Side-chain swaps in a minibinder against a MaoC-like protein

Target, a MaoC-like domain-containing protein from Chloroflexota: MNPSQLPKRVPDANVVGAKVAFTRTLTEADVALFIGITWDVNPYHTDDIFVSKTRFKRRIVPGLLTASLLTHLGGLWAFLATEMHFEYLAPVYIGDSITAESEIVEVDPARGWVRLSCLCTNHNGEPVLRADVSGFPG

Starting minibinder, 78 residues: GDDDLETVRLDVPPGITLTFPIAKKLFERLQAAGANRASVVRSERDPKRQAVRIRYRDGKEDAIRAEFERAMDELRRS

Predicted complex (target, then binder):
Amino acid sequence: MNPSQLPKRVPDANVVGAKVAFTRTLTEADVALFIGITWDVNPYHTDDIFVSKTRFKRRIVPGLLTASLLTHLGGLWAFLATEMHFEYLAPVYIGDSITAESEIVEVDPARGWVRLSCLCTNHNGEPVLRADVSGFPG
Amino acid sequence: GDDDLETVRLDVPPGITLTFPIAKKLFERLQAAGANRASVVRSERDPKRQAVRIRYRDGKEDAIRAEFERAMDELRRS
């Protein structure tokens, strides 16, 4: 398959209703790198014995790591985000495939500013994260 | 300040899409009619349509609506 036939990751135009998305699997290595960068040593992300005794049963991916998937889309667009608001809807586990979607929901052309409504869903179609992001597209 | 501004949402007719250049020209016209700020949003009544959210000082709404309707008529004909 030609890689150029993958889902659109950058909007064709900065118009309300334009959507972009991508999918990737969150791996053990991703979590380890994130913990290394952030020093987020929360036992929910680091300690199998601790988490086995909780309702989660297995280590969960840090919420901000899941949220960071939205920055891939922003980066391709040279988007300069000024505000991001996140709501964590469900746990994400190592090995989950996450589809991150961003939709333009507001445009202020005088400022060159947009607001995005973003949703991350897992491979079962379940929402795991919602975000509102605003800033300046490239 | 912006705390004193009124707000109106005006639905864009079906079949019209406000791209950045079109929206910018529309905003210039609305500003001349008395709008302080405007942005393009999704219509609250029909999620497949756009709307313009316009902030303005009291007393300007009729002029703003009239200019918006004229601009939409022009876009519909083009």
């Amino acid at each position: 398959m030609n890689p150029s036939q993958l889902p659109k990751r950058v909007p064709d135009a900065n118009v309300v209703g334009a959507k972009v998305a991508f999918t990737r699997t969150l791996t053990e290595a991703d979590v380890a790198l994130f913990i290394g960068i952030t020093w987020d040593v929360n036992p929910y992300h680091t300690d199998d014995i601790f988490v086995s005794k909780t309702r989660f049963k297995r280590r969960i991916v840090p919420g901000l790591l899941t949220a960071s998937l939205l920055t891939h889309l922003g980066g391709l667009w040279a988007f300069l985000a000024t505000e991001m608001h996140f709501e964590y809807l469900a746990p994400v586990y190592i090995g989950d495939s996450i589809t991150a979607e961003s939709e333009i929901v507001e445009v202020d052309p005088a400022r060159g500013w947009v607001r995005l409504s973003c949703l991350c869903t897992n491979h079962n179609g379940e929402p795991v994260l919602r975000a509102d992001v605003s800033g300046f597209p490239g | 300040g912006d705390d004193d501004l009124e707000t109106v949402r005006l639905d864009v007719p079906p079949g019209i899409t406000l791209t950045f250049p079109i929206a910018k020209k529309l905003f210039e016209r609305l500003q001349a009619a008395g709008a302080n700020r405007a942005s393009v949003v999704r219509s609250e009544r029909d999620p497949k349509r756009q709307a313009v959210r316009i902030r303005y000082r009291d007393g300007k709404e009729d002029a703003i609506r009239a200019e918006f309707e004229r601009a939409m008529d022009e876009l519909r004909r083009s």

The target site comprised a strand running from Glu103 to Asp108, the turn from Pro109 to Gly112, and a neighboring loop carrying Val15 and Val16. At the start, the binder's second strand lay along the target strand, with a backbone hydrogen bond from its Val40 to target Val107. Binder Arg42 and Arg53 formed salt bridges with target Glu103 and Glu106, respectively. The binder's first helix covered the turn, and the loop before that helix rested on target Val15.

All structures and binding effects here came from computation, and none was measured. A script chose the swaps, making each mutant from the running best.

The first mutant changed binder Ser39 to Arg and Gln50 to Arg. Ser39, on the second strand, had hydrogen-bonded to target Glu106 and touched Asp108. Gln50, on the third, had lain against target Val16 and hydrogen-bonded to its backbone. Computed binding went down. The binder could not be placed reliably. Long arginines may have been unable to reproduce those hydrogen bonds, but neither swap was tested alone.

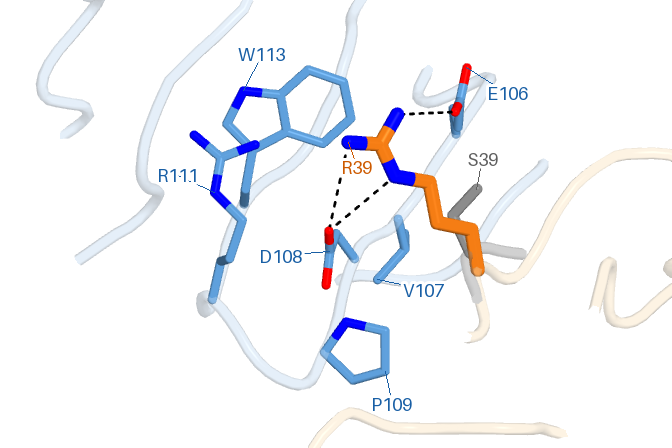
Binder Ser39 to Arg near target Glu106, Asp108 and Arg111, with the old side chain gray, the new one orange and target residues blue. The close-ups each come from a single predicted structure, whose polar contacts are dashed; only those that persist from model to model count as bonds in the text.

Next came Phe20 to Ser and Lys24 to Trp in the binder's first helix. Phe20 had rested on target Val107, Pro109 and Gly112, while Lys24 only grazed Pro109. The pair was predicted to weaken binding. No dependable bound arrangement emerged. Serine plausibly left a nonpolar patch uncovered, although the tryptophan may also have contributed.

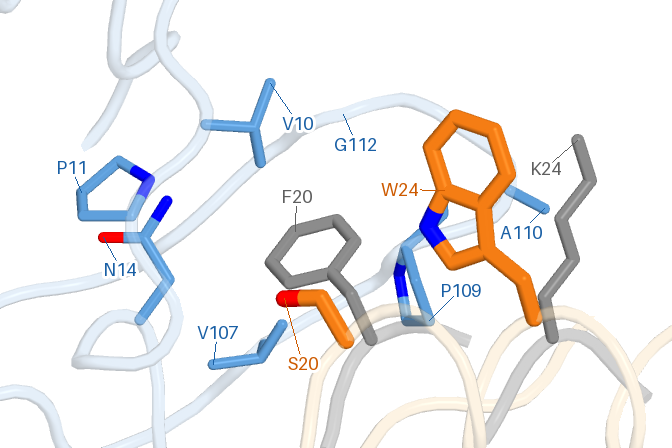
Binder Phe20 to Ser and Lys24 to Trp, with target Asn14, Val107, Pro109 and Gly112.

Binder Ser39 to Val replaced the hydroxyl that bonded to target Glu106, next to Asp108. The modelled interface improved, and this became the running best. Valine lay against both acidic residues without the hydrogen bond, and binder Arg37 gained a salt bridge to Asp108. Beta-branched residues favor strands, so valine may have steadied the segment that pairs with the target.

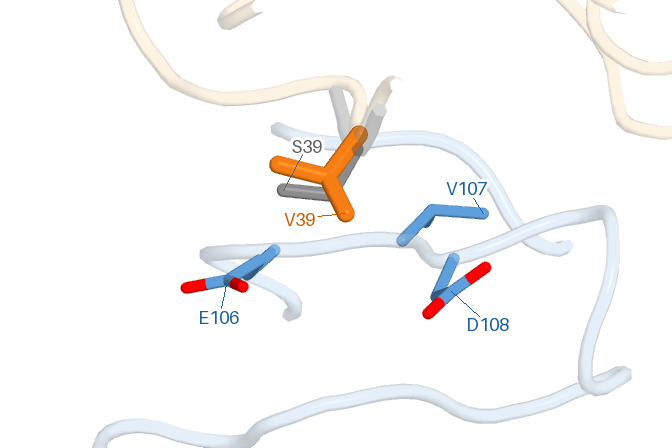
Binder Ser39 to Val beside target Glu106, Val107 and Asp108.

In the binder's first helix, Phe27 to Tyr added a hydroxyl to a ring that touched target Ala110. Computed binding went up, and the swap was kept alongside Val39. Tyrosine touched the same alanine, so the contacts did not explain the gain. A more polar ring tip might suit a partly exposed position.

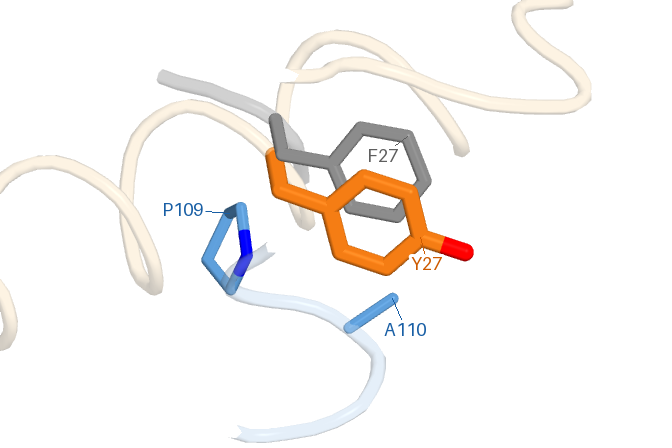
Binder Phe27 to Tyr beside target Pro109 and Ala110.

Binder Val41 to Trp enlarged a second-strand residue that leaned on target Glu106. This mutant was predicted to bind far worse. Its position on the target was too uncertain for contacts to be read. The bulky fused rings may have been hard to accommodate beside the paired strands.

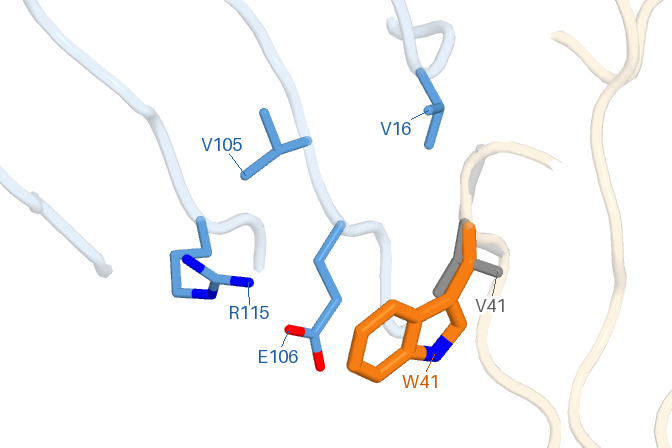
Binder Val41 to Trp with target Val16, Val105, Glu106 and Arg115.

Binder Ala23 to Val added bulk where the first helix met target Pro109. The modelled interface deteriorated, and alanine stayed. Valine still touched Pro109 and found no additional partner. The helix probably sat too close to the proline to welcome a larger group, and valine is also a poorer helix former.

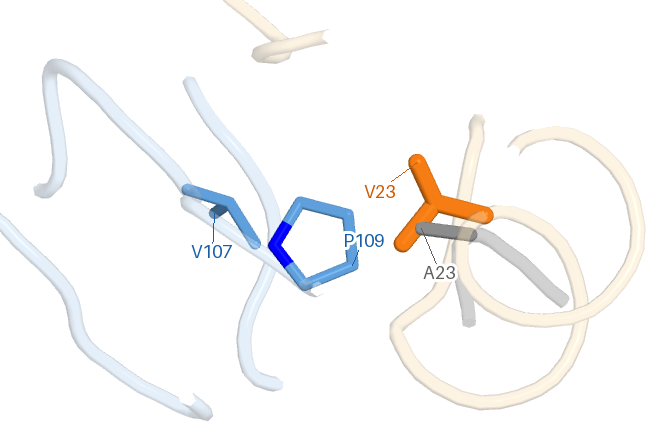
Binder Ala23 to Val opposite target Val107 and Pro109.

Binder Phe20 to His altered a ring that by then contacted target Asn14 as well as Val107, Pro109 and Gly112. The swap was predicted to weaken binding. Histidine only brushed those residues, suggesting that a smaller, more polar ring was a poor cover for this largely nonpolar patch.

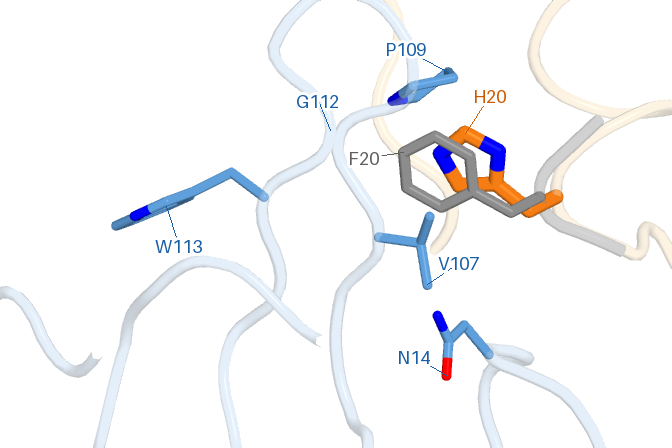
Binder Phe20 to His among target Asn14, Val107, Pro109 and Gly112.

Binder Val41 to Tyr returned to the strand position beside target Glu106. Computed binding was essentially unchanged, and the running best kept valine. Tyrosine made glancing contact with target Val16, Val105 and Glu106, while binder Thr17 and Thr19 came away from target Val15. The position apparently had room for a single ring, though that brought no net benefit.

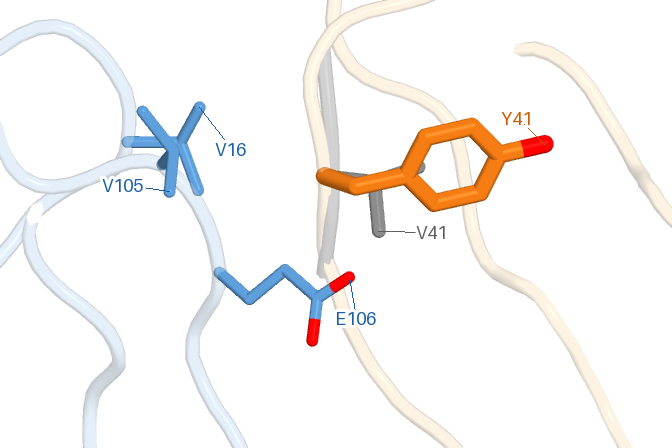
Binder Val41 to Tyr with target Val16, Val105 and Glu106.

The next mutant combined binder Thr19 to Pro and Phe20 to Leu, where the loop enters the first helix. Thr19 had rested on target Val15, and Phe20 on Asn14, Val107, Pro109 and Gly112. Computed binding rose sharply, and both swaps joined the running best. Pro19 held the Val15 contact, although binder Thr17 lost it. Leu20 still covered Val107, Pro109 and Gly112, and its backbone now hydrogen-bonded to that of Asn14. Proline may have fixed the start of the helix in a suitable shape while leucine preserved the nonpolar cover, but their shares could not be separated.

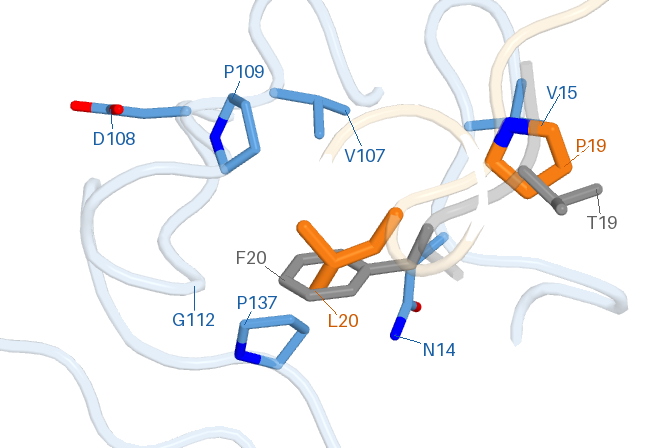
Binder Thr19 to Pro and Phe20 to Leu, with target Asn14, Val15, Val107, Pro109 and Gly112.

Binder Ala23 to Val was then tried on this new background, where alanine still faced target Pro109. The mutant was predicted to bind much worse. Valine kept that contact and binder Thr17 regained target Val15, but binder Leu20 left Pro109 and binder Arg37 lost its salt bridge to target Asp108. The extra bulk seemed to act as a wedge, disturbing the contacts around it.

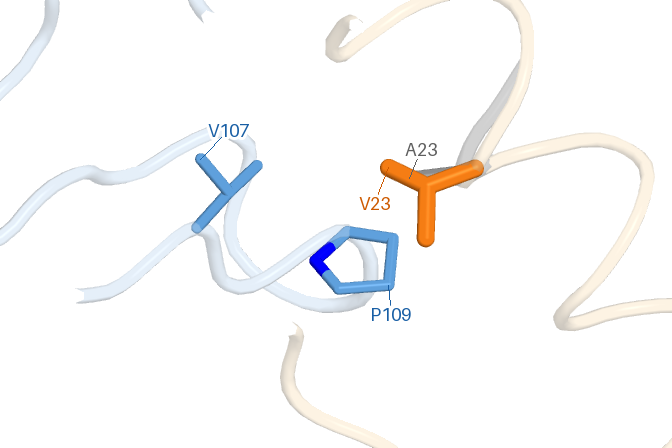
Binder Ala23 to Val beside target Val107 and Pro109.

Binder Lys24 to Met was paired with Val40 to Leu. Lys24 had lain against target Pro109, while Val40 touched target Val16 and made the backbone bond to Val107. Computed binding fell. Met24 stayed on Pro109, and Leu40 kept the backbone bond but touched Pro109 in place of Val16. Binder Pro19 left target Val15, Leu20 left Val107, and Gln50 lost its hydrogen bond to Val16. The longer leucine may have shifted the binder, though a role for methionine could not be excluded.

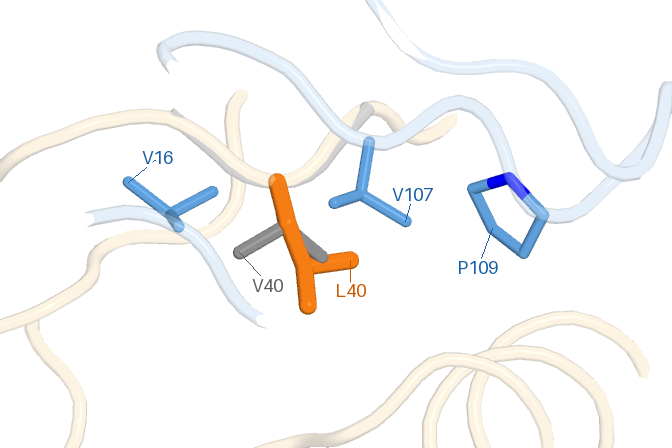
Binder Val40 to Leu with target Val16, Val107 and Pro109.

Another mutant carried binder Ala23 to Leu and Arg37 to Glu, changing the helix contact with target Pro109 and the second strand's salt bridge to Asp108. The modelled interface deteriorated severely. Leu23 reached target Val107 as well as Pro109, while binder Leu20 lost both Val107 and its backbone bond to target Asn14. Glu37 had no lasting partner. Crowding under the helix and an acid placed near Asp108 were both plausible causes.

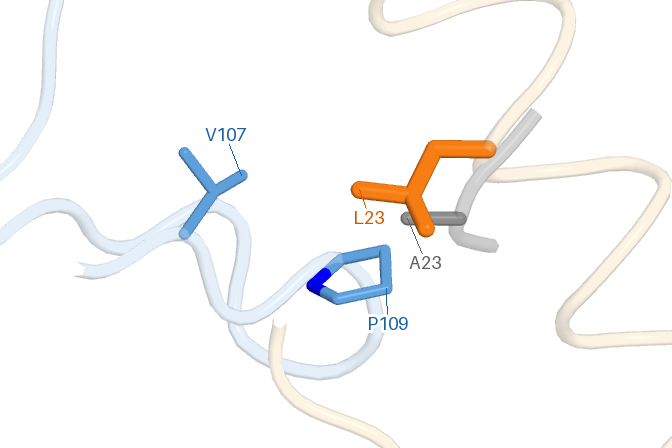
Binder Ala23 to Leu opposite target Val107 and Pro109.

Binder Tyr27 to Asp came together with Gln50 to Tyr. Tyr27 had covered target Pro109 and Ala110, and Gln50 had touched Val16 and bonded to its backbone. The pair was predicted to weaken binding greatly. Tyr50 kept both interactions with Val16, but Asp27 touched only Pro109, and binder Arg37 ended up near the similarly charged target Arg111. The contacts pointed toward the missing ring at position 27, without isolating it.

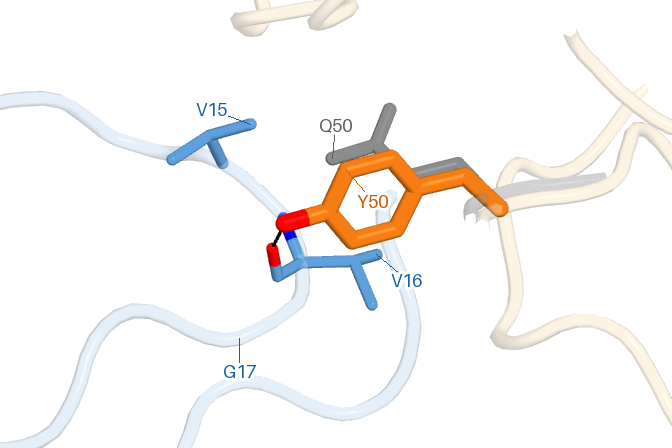
Binder Gln50 to Tyr beside target Val15, Val16 and Gly17.

Binder Leu18 to Arg changed a loop residue that only skimmed target Val15. Computed binding dropped steeply. No trustworthy placement was obtained, and so faint an original contact hardly explained the loss. Leucine may instead have anchored the loop to the binder's own core, a job poorly suited to a charged residue.

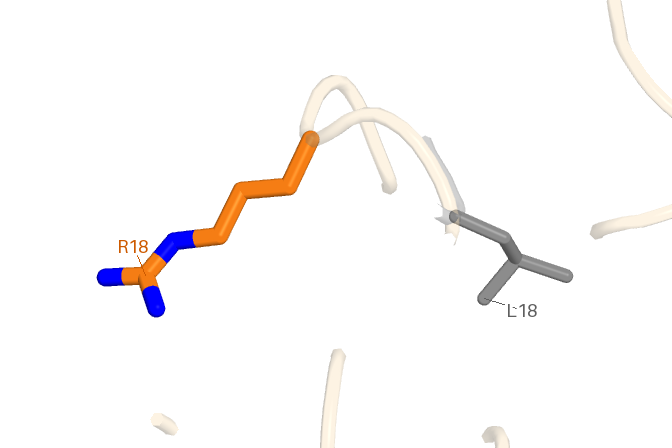
Binder Leu18 to Arg, with the mutant overlaid on the earlier design's pose.

Binder Tyr27 to Val, made alone, replaced the ring over target Pro109 and Ala110. The mutant was predicted to bind far worse. Valine reached only Pro109, binder Leu20 lost target Gly112, and binder Arg37 again sat near target Arg111. The resemblance to the Asp27 mutant suggested that an aromatic side chain's reach helped seat the helix across the turn.

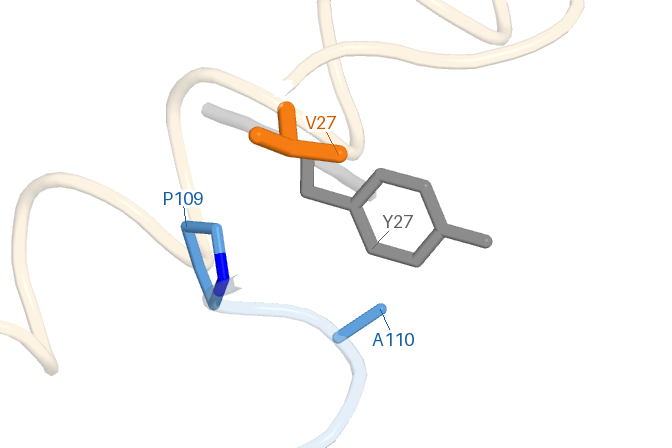
Binder Tyr27 to Val beside target Pro109 and Ala110.

Binder Pro19 to Asp put a charge on the loop residue resting against target Val15. The modelled interface deteriorated. Aspartate made only light contact with target Ala13, Asn14 and Val15. Binder Thr17 returned to Val15, but Gln50 lost its hold on target Val16. Proline's rigid, nonpolar ring probably made a better neighbor for Val15.

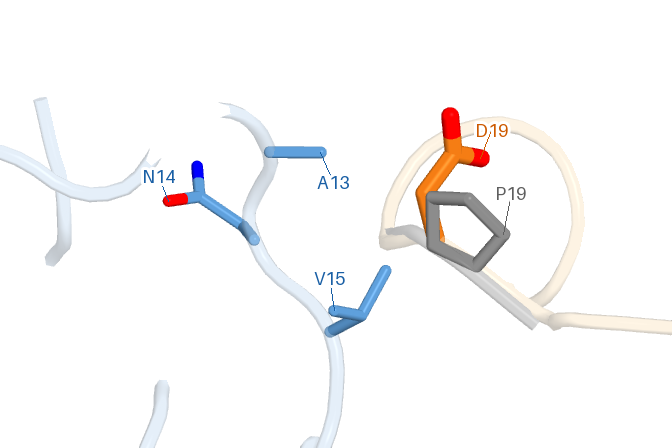
Binder Pro19 to Asp with target Ala13, Asn14 and Val15.

Binder Val41 to Thr exchanged a methyl for a hydroxyl next to target Glu106. Computed binding held about level, and valine was retained. Threonine touched Glu106 just as valine had, and its similar branched shape likely served the strand equally well.

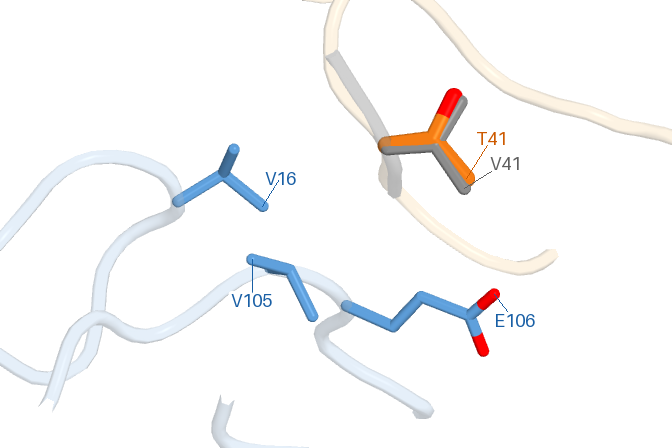
Binder Val41 to Thr with target Val16, Val105 and Glu106.

Binder Lys24 to Trp was combined with Val40 to Ala. Lys24 had touched target Pro109, and Val40 had touched Val16 while bonding to the Val107 backbone. The swaps were predicted to weaken binding. Trp24 stayed on Pro109, and Ala40 kept the backbone bond but no longer reached Val16. Binder Leu20 lost target Gly112, and binder Arg37 lay near target Arg111. Alanine may have left a gap, although the tryptophan's effect was never tested separately.

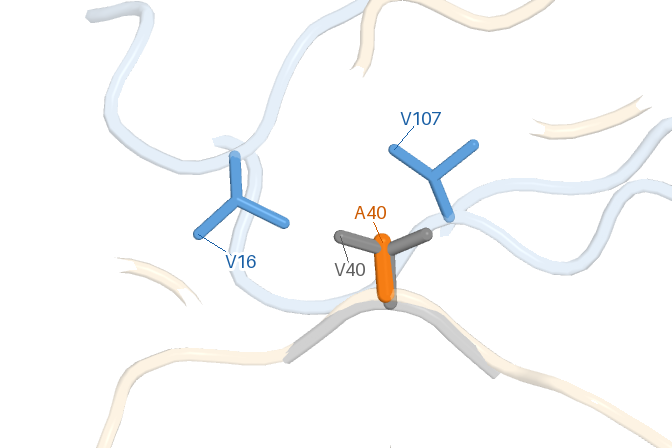
Binder Val40 to Ala with target Val16 and Val107.

The best design overall carried Thr19 to Pro, Phe20 to Leu, Phe27 to Tyr and Ser39 to Val. It was predicted to bind far better than the start, and its interface was modelled with confidence.

Final sequence: GDDDLETVRLDVPPGITLPLPIAKKLYERLQAAGANRAVVVRSERDPKRQAVRIRYRDGKEDAIRAEFERAMDELRRS

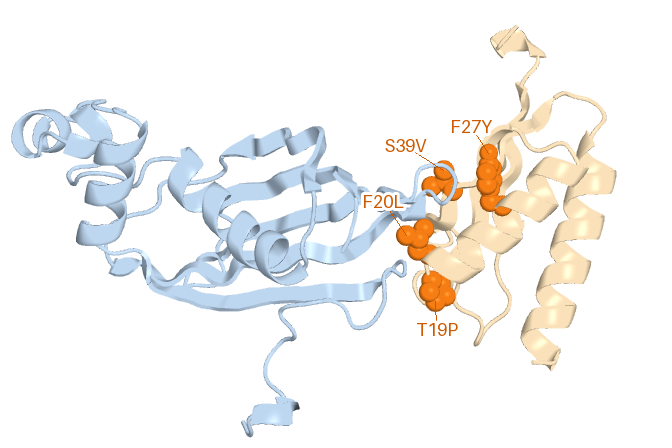
The final complex, with the target pale blue, the binder pale orange and side chains that differ from the start as orange spheres.

The predictions favored a binder that paired a strand with the target's backbone at Val107 and laid a helix closely over Pro109. On the binder's strand, this meant valine at 39 and a medium-sized nonpolar residue at 40, where valine reached target Val16. Binder Arg37, Arg42 and Arg53 matched the acidic target residues Asp108, Glu103 and Glu106, respectively, and Gln50 bonded to the backbone of target Val16, though no mutant isolated these roles or that of Val40. Binder position 41 was more permissive, accepting valine, threonine or tyrosine but not tryptophan.

Around the binder's helix, the preferred set was proline at 19 against target Val15, leucine at 20 over the nonpolar patch, a small alanine at 23 facing target Pro109, and an aromatic ring at 27, best as tyrosine, reaching target Ala110. The predictions argued against extra bulk at 23, a short side chain at 27, polar residues at 20, and the charges tried at 18 and 19. On the less certain evidence of paired swaps, they also discouraged resizing Val40 or reversing the charge of Arg37.